# A nanobody against a response regulatory domain-containing protein

The surface covered by this nanobody centred on one helix of the target, a response regulatory domain-containing protein, where hydrophobic side chains lay among acidic ones. A short strand bordered it on one side, and a loop leading into another helix on the other.

Target sequence, possibly one domain of the protein: MRKILAVDDDKDILEVLQFILEDSGYQVDTLSDGHQLFECLNNSLPDLILMDIMLNGLDGRDLCKNVKLNIKTHSIPVIMISASHTISDVLKQDCAPDDFLAKPFDINILLNKIQRQFAA

Starting nanobody: EVQLVESGGGLVQAGGSLRLFCAASGFAVSDYIIAWLRQAPGKRREWVALITTSGETFYADSVKDRFTISRDNAKNTVSLQMNSLKPEDTAIYFCARRIGRGVILWGQGTQVTVSS

Folding the sequences together gives this model.
């Protein structure tokens, strides 16, 4: 059973992701406080991270960069989720995420992007 | 006891419309995320739409702009307005609520058949 860590300060979005992804056979762990990300990763490594760009008090792009720079976590796929900015700008940055998903997101597009990461 | 009961299904010609209803008992629909799913014969169950406690809505790409999920708190129902129906929309439609980690409550479903 593949594990997904969802990081978003909107608890409704976390519950939507749990509902959809658990039905698809994933184990879903959620994190509403981005400051706890690396403590969470030290306890258990997910197979994929879904991360919101706009985390209260933090920028998810900085967290993604830190995931990609860490020897223990750099291989974990990261899909960034955001209500703003073009996909191309996020994907061009150093230590970029593996994919990007705009809010509001389509359910099937979300599932397909996750499946693509696991197929790669 | 917590229950969901679907209604409003039927036979309709392609291009037509139907409105499905999901009646809840034992809990308030405003307190939970409610979803519509569907299952065509011989196919896996697929997501159609969901509505959050704050009223935010999410759709599958195949139904976006044709289907609308809405909630009526006074009647304790969630509805699915289905417009511009296609034969590929033929399925049993279920409403659903999450009741635990990996555990979903749903009703017996309502049949929608779209004839060409």

Numbering runs sequentially along each chain, with no antibody scheme applied. All structures and effects came from comparing computer predictions, and none was measured. Each variant was built on the best design so far and compared with it.

## CDR3 and the middle of the helix

A35L+A96G+R101G was a much poorer predicted binder. The binder's A35 had rested against target F19, with A96 just reaching the same ring. Its R101 had formed a salt bridge with target D29 and a hydrogen bond to the backbone of V28. Glycine could supply neither bond, and leucine may have crowded F19, but the variant could not be placed reliably enough to tell.

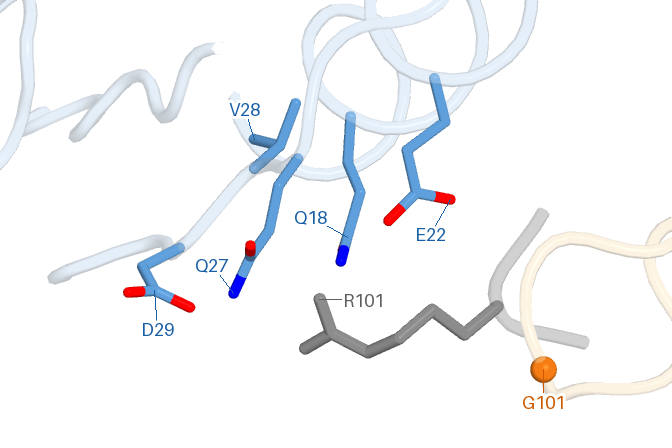
R101G near target E22, V28 and D29, with the old side chain gray, the new one orange and target residues blue. Dashes in these pictures mark polar contacts in a single prediction; some don't hold up in repeat predictions, and the text doesn't count them.

L50Y+G102L was also predicted to weaken binding greatly, and its position on the target was uncertain. Binder L50 had lain against the hydrophobic V16 and I20, while the backbone of G102 had hydrogen-bonded to target E22. Both replacements added bulk where there may have been little room.

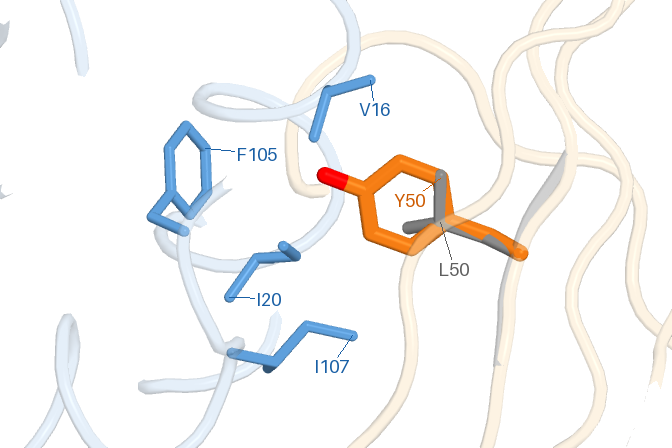
L50Y among target V16, I20 and I107, with the variant overlaid on the earlier pose.

E56W+I104Y was expected to reduce affinity. Tryptophan removed a negative charge close to target D10 but found no lasting partner. Binder I104 had touched F19 and D23, whereas tyrosine reached only F19. The salt bridge from binder R45 to D23 also disappeared, and a new one from K64 to target D106 apparently did not compensate.

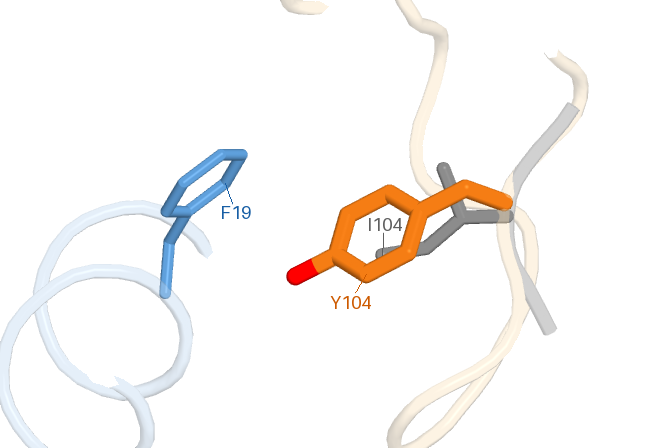
I104Y beside target F19, with the old binder overlaid on the new pose.

With Y59E+R98V+R101V, predicted binding weakened sharply and no dependable complex emerged. Binder R98 had leaned on target Q18 and F19 and paired with E22, so the valines removed the positive partners of both E22 and D29. Y59 had made a backbone hydrogen bond with target I107, and glutamate there added negative charge against an already acidic surface.

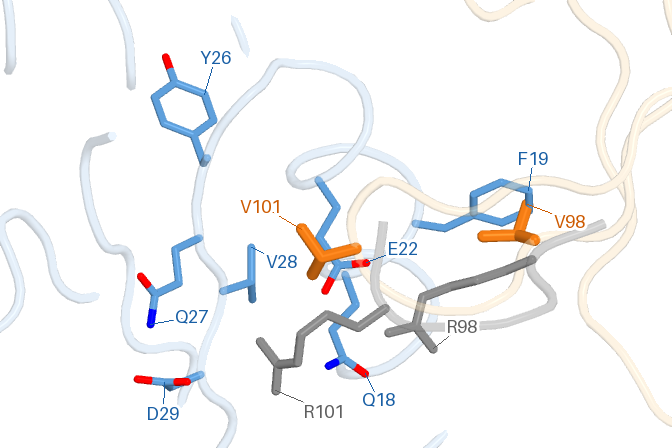
R98V and R101V near target Q18, F19, E22 and D29, with the variant overlaid on the earlier pose.

## CDR1, CDR2 and the start of the helix

S30R+I33V+E56T gave a better predicted binder and became the best design so far. Position 30 had no stable contact before or after, and V33 touched target E15, V16 and F19 just as isoleucine had. Threonine removed the charge beside target D10, while binder L50 traded V16 for F19 and S54 gained a backbone hydrogen bond to D12. Relief of repulsion was plausible, though E56W had offered that too, and no single change could be credited.

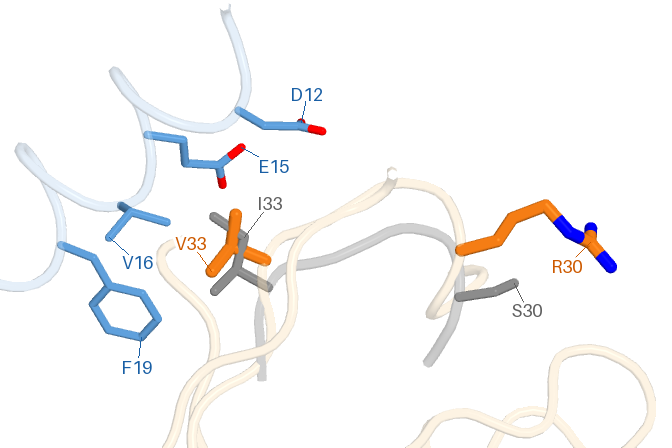
I33V and S30R, shown with target D12, E15, V16 and F19.

T52G+T53V left expected affinity about the same and was not kept. Glycine gave up most of binder T52's contact with target D12. Valine lacked the hydroxyl with which T53 had bonded to D12, but its backbone made a hydrogen bond instead, which may explain the tolerance.

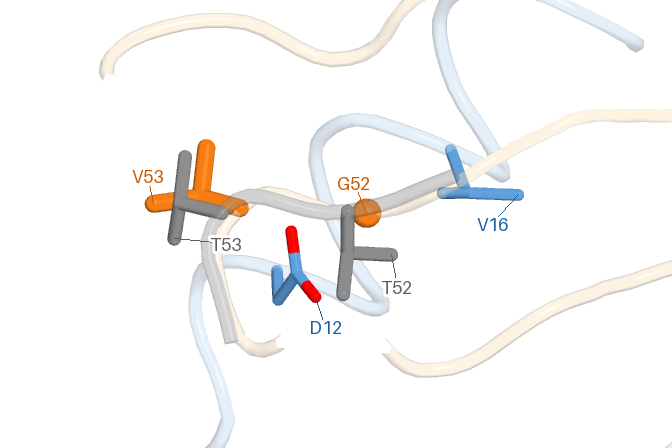
T52G and T53V beside target D12 and V16.

T52K+Y59H+R101K was predicted to weaken binding substantially. Binder K52 still touched D12, and added contact with V16 and a salt bridge to D10. However, H59 lost tyrosine's light touch on target D106 and I107, K101 merely grazed E22 instead of bonding to V28 and D29, and L50 left F19, I20 and I107 for V16. Keeping a positive charge at 101 had not preserved arginine's bonds.

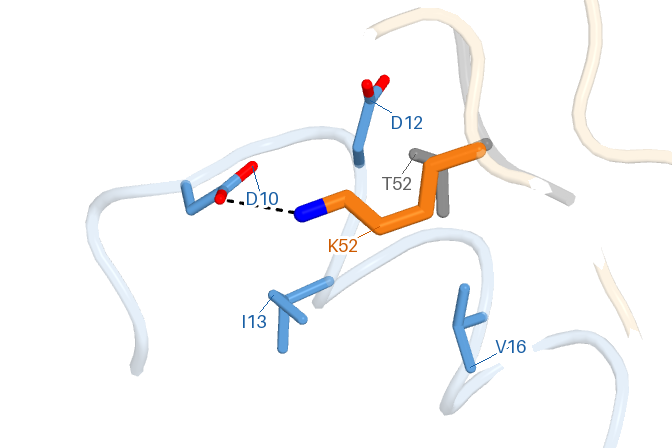
T52K near target D10, D12, I13 and V16.

## Around F19 and the loop before I107

A large drop in affinity was expected for A96L+G102Y. Binder L96 touched target F19 as alanine had, but Y102 lost glycine's backbone bond to E22 and gained nothing stable. Binder W47 also came away from F19, and L50 from I107, suggesting that the extra bulk disturbed the hydrophobic centre.

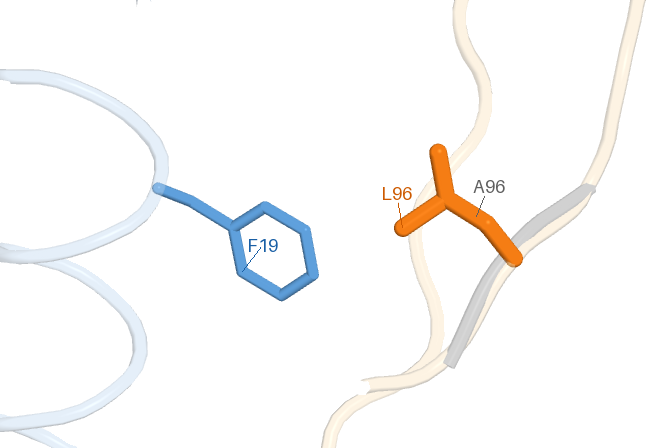
A96L beside target F19, with the old binder overlaid on the new pose.

S54I+F58Y+Y59L made a poorer predicted binder. Isoleucine lost binder S54's hydrogen bonds to target D12, and L59 made no consistent contact. F58 had nestled among target I13, V16, F105 and I107, but tyrosine kept only V16 and I107. Its hydroxyl may have suited that nonpolar hollow poorly.

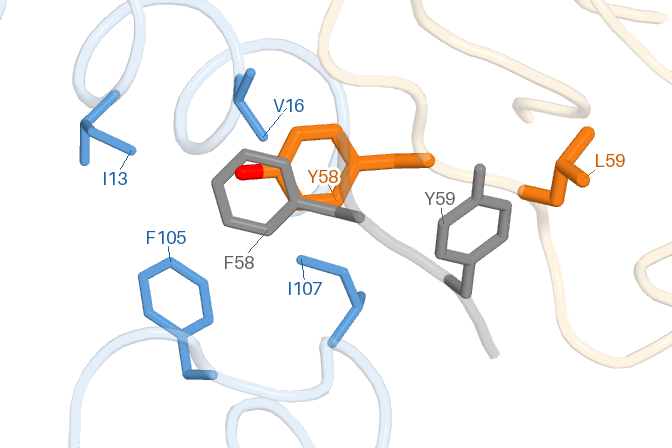
F58Y and Y59L near target I13, V16, F105 and I107.

## The rim and the D12 contact

R30S+T56F+V103K had no clear effect on predicted binding and was set aside. None of these binder positions held a regular contact before or after, although Y59 regained its backbone bond to target I107. Since position 30 had reverted to serine, the arginine was probably not essential to the earlier gain.

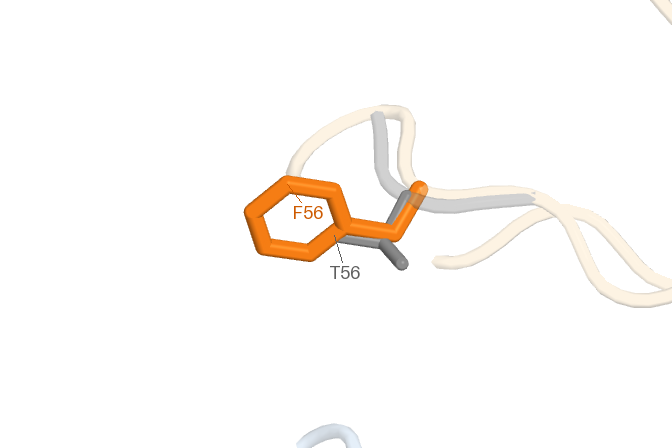
T56F, with no target residue close enough to be drawn.

Affinity was expected to fall with T52D+R101Q. Binder D52 still touched target D12 but now set one negative charge against another, and the neighbouring S54 lost its backbone bond to D12. Neutral Q101 made neither of arginine's bonds to V28 and D29. Both changes plausibly worsened the match to this acidic surface.

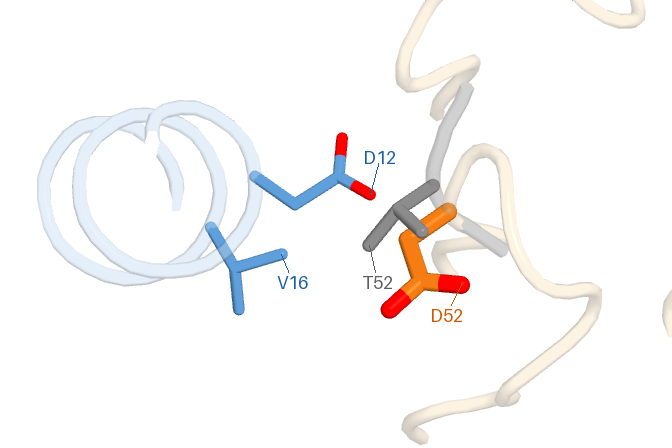
T52D beside target D12 and V16.

## The hydrophobic face of the helix

V33Y+L50V+I104W was a far poorer predicted binder, with no trustworthy placement. All three original binder residues had touched target F19, with V33 also covering E15 and V16, L50 reaching I20 and I107, and I104 meeting D23. Large rings at 33 and 104, with a shorter side chain at 50, may have spoiled the fit around the helix.

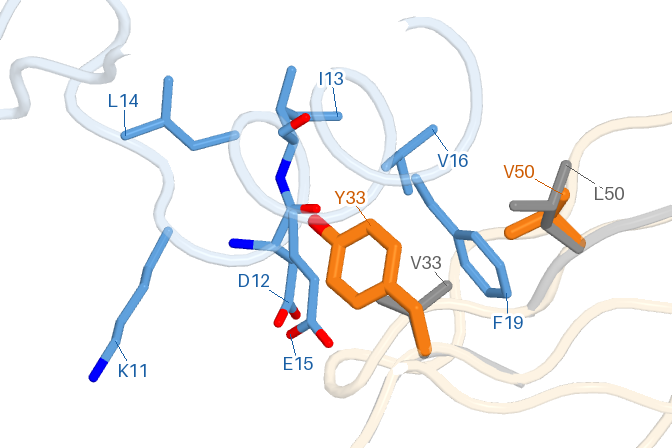
V33Y and L50V near target E15, V16 and F19, with the variant overlaid on the earlier pose.

L50W+S54T+R101K was likewise expected to reduce affinity greatly. Binder W50 kept target I20 and I107 but exchanged F19 for V16. T54 only brushed D12, without serine's hydrogen bonds, and K101 again made just a glancing contact with E22 in place of the bonds to the strand.

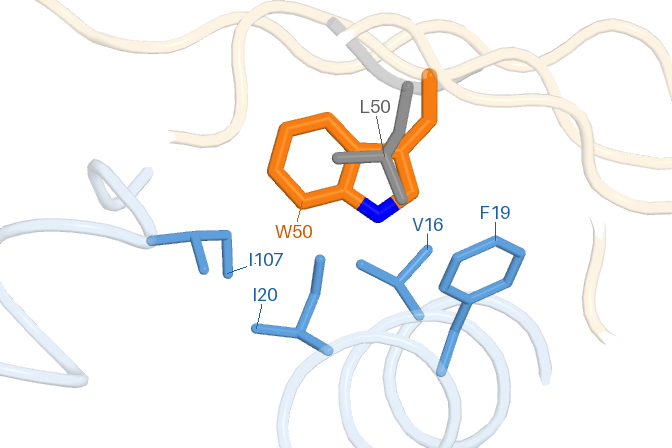
L50W among target V16, F19, I20 and I107.

## CDR1 and the flanks of the helix

V29L+D31Y was predicted to strengthen binding and was carried forward as the best design so far. Neither binder position had a stable target contact, before or after. Elsewhere, W47 gained a hydrogen bond to target D23, and the backbones of T53 and Y59 bonded to D12 and I107. Meanwhile V33 left F19, S54 kept only its backbone bond to D12, and D61 lost its bond to D106. The contacts offered no direct explanation, though removing an acid or subtly reshaping CDR1 could have helped.

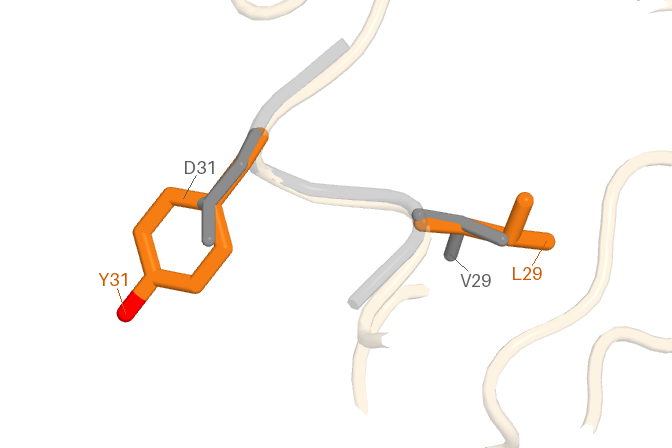
V29L and D31Y, with no target residue near enough to be shown.

S54R+T57I+G102R was predicted to weaken binding considerably. Binder R54 and R102 formed salt bridges with target D10 and D29, but gave up the backbone bonds to D12 and E22, respectively. I57 lost threonine's faint contact with target P104, and W47 lost its hydrogen bond to D23. Here, added charge pairs seemed a poor exchange for close fit.

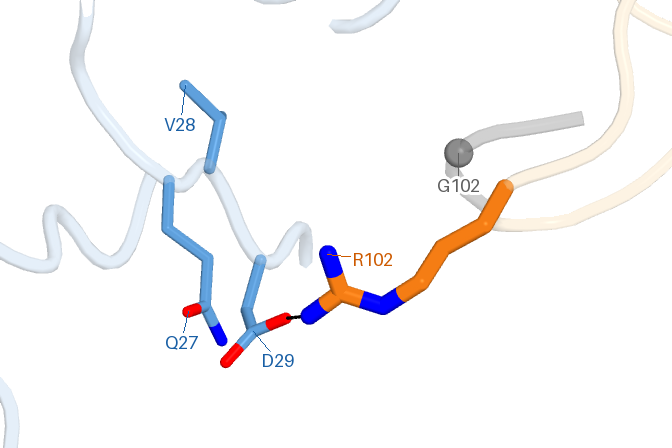
G102R near target Q27, V28 and D29, with the old binder overlaid on the new pose.

For F58D+R97I+R101N, expected affinity was much lower, and the binder shifted on the target. Binder F58 had contacted I13, V16, P104, F105 and I107, whereas the small, charged aspartate retained only I107. Position 97 skimmed F19 with either side chain, and N101 lost the bonds to V28 and D29. Emptying the hollow and releasing the strand probably both contributed.

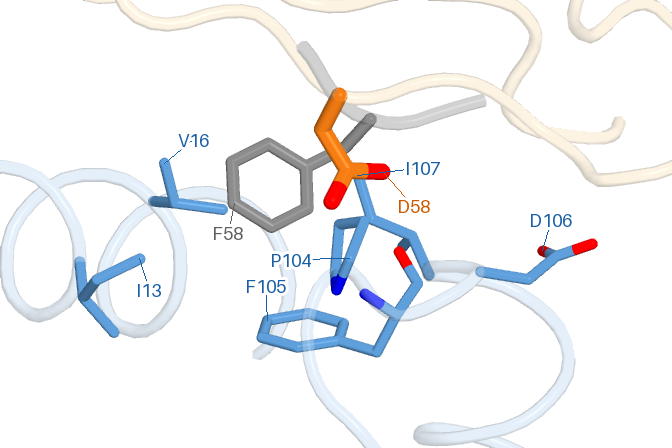
F58D near target I13, V16, P104, F105 and I107.

R98H+I104F proved a much poorer predicted binder. Binder H98 still touched target Q18 and F19 and hydrogen-bonded to Q18, but lost arginine's salt bridges to E15 and E22. Histidine, shorter and mostly uncharged, was probably unable to serve those acids. F104 touched F19 as isoleucine had, adding no new partner.

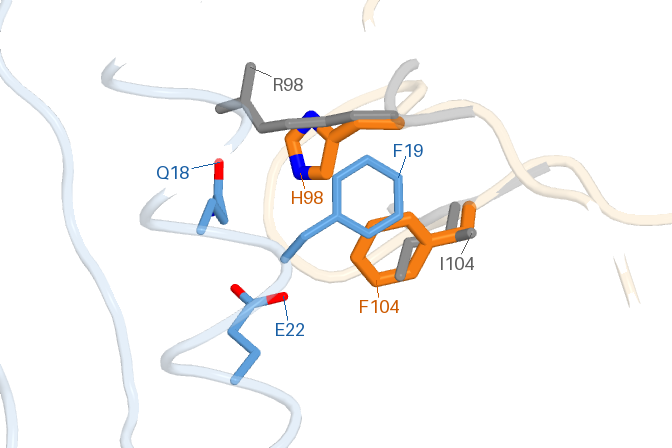
R98H and I104F near target Q18, F19 and E22, with the old binder overlaid on the new pose.

## The final design

The best design overall carried V29L+S30R+D31Y+I33V+E56T. It was a far better predicted binder than the start, and its interface was modelled with confidence.

Final nanobody: EVQLVESGGGLVQAGGSLRLFCAASGFALRYYVIAWLRQAPGKRREWVALITTSGTTFYADSVKDRFTISRDNAKNTVSLQMNSLKPEDTAIYFCARRIGRGVILWGQGTQVTVSS

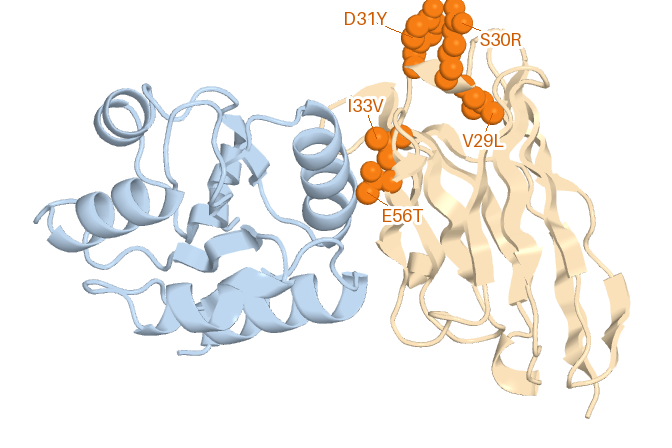
The final complex, with the target pale blue, the binder pale orange and the side chains that differ from the start as orange spheres.

## What the target wanted

The predictions favored a closely fitted hydrophobic centre, with binder V33, A35, W47, L50 and I104 covering target V16, F19, I20 and I107 between them. They also favored a nonpolar ring at 58, in the hollow beside target I13 and F105. Every variant that replaced L50 or F58, or put an aromatic at 104, fared worse.

At the acidic edges, they favored arginine at binder 98 for target E15 and E22, and at 101 for V28 and D29, where variants with lysine lost those bonds. Glycine suited 102, whose backbone bonded to E22, and small uncharged residues suited 52 to 54 beside D12.

Both predicted gains removed an acid from the binder's rim, at 56 and at 31, while leaving the central residues largely intact. Because changes always came in groups, these preferences remained inferences. The predictions argued against extra bulk around F19, acids facing D12 or the hydrophobic hollow, and new salt bridges bought at the cost of existing contacts.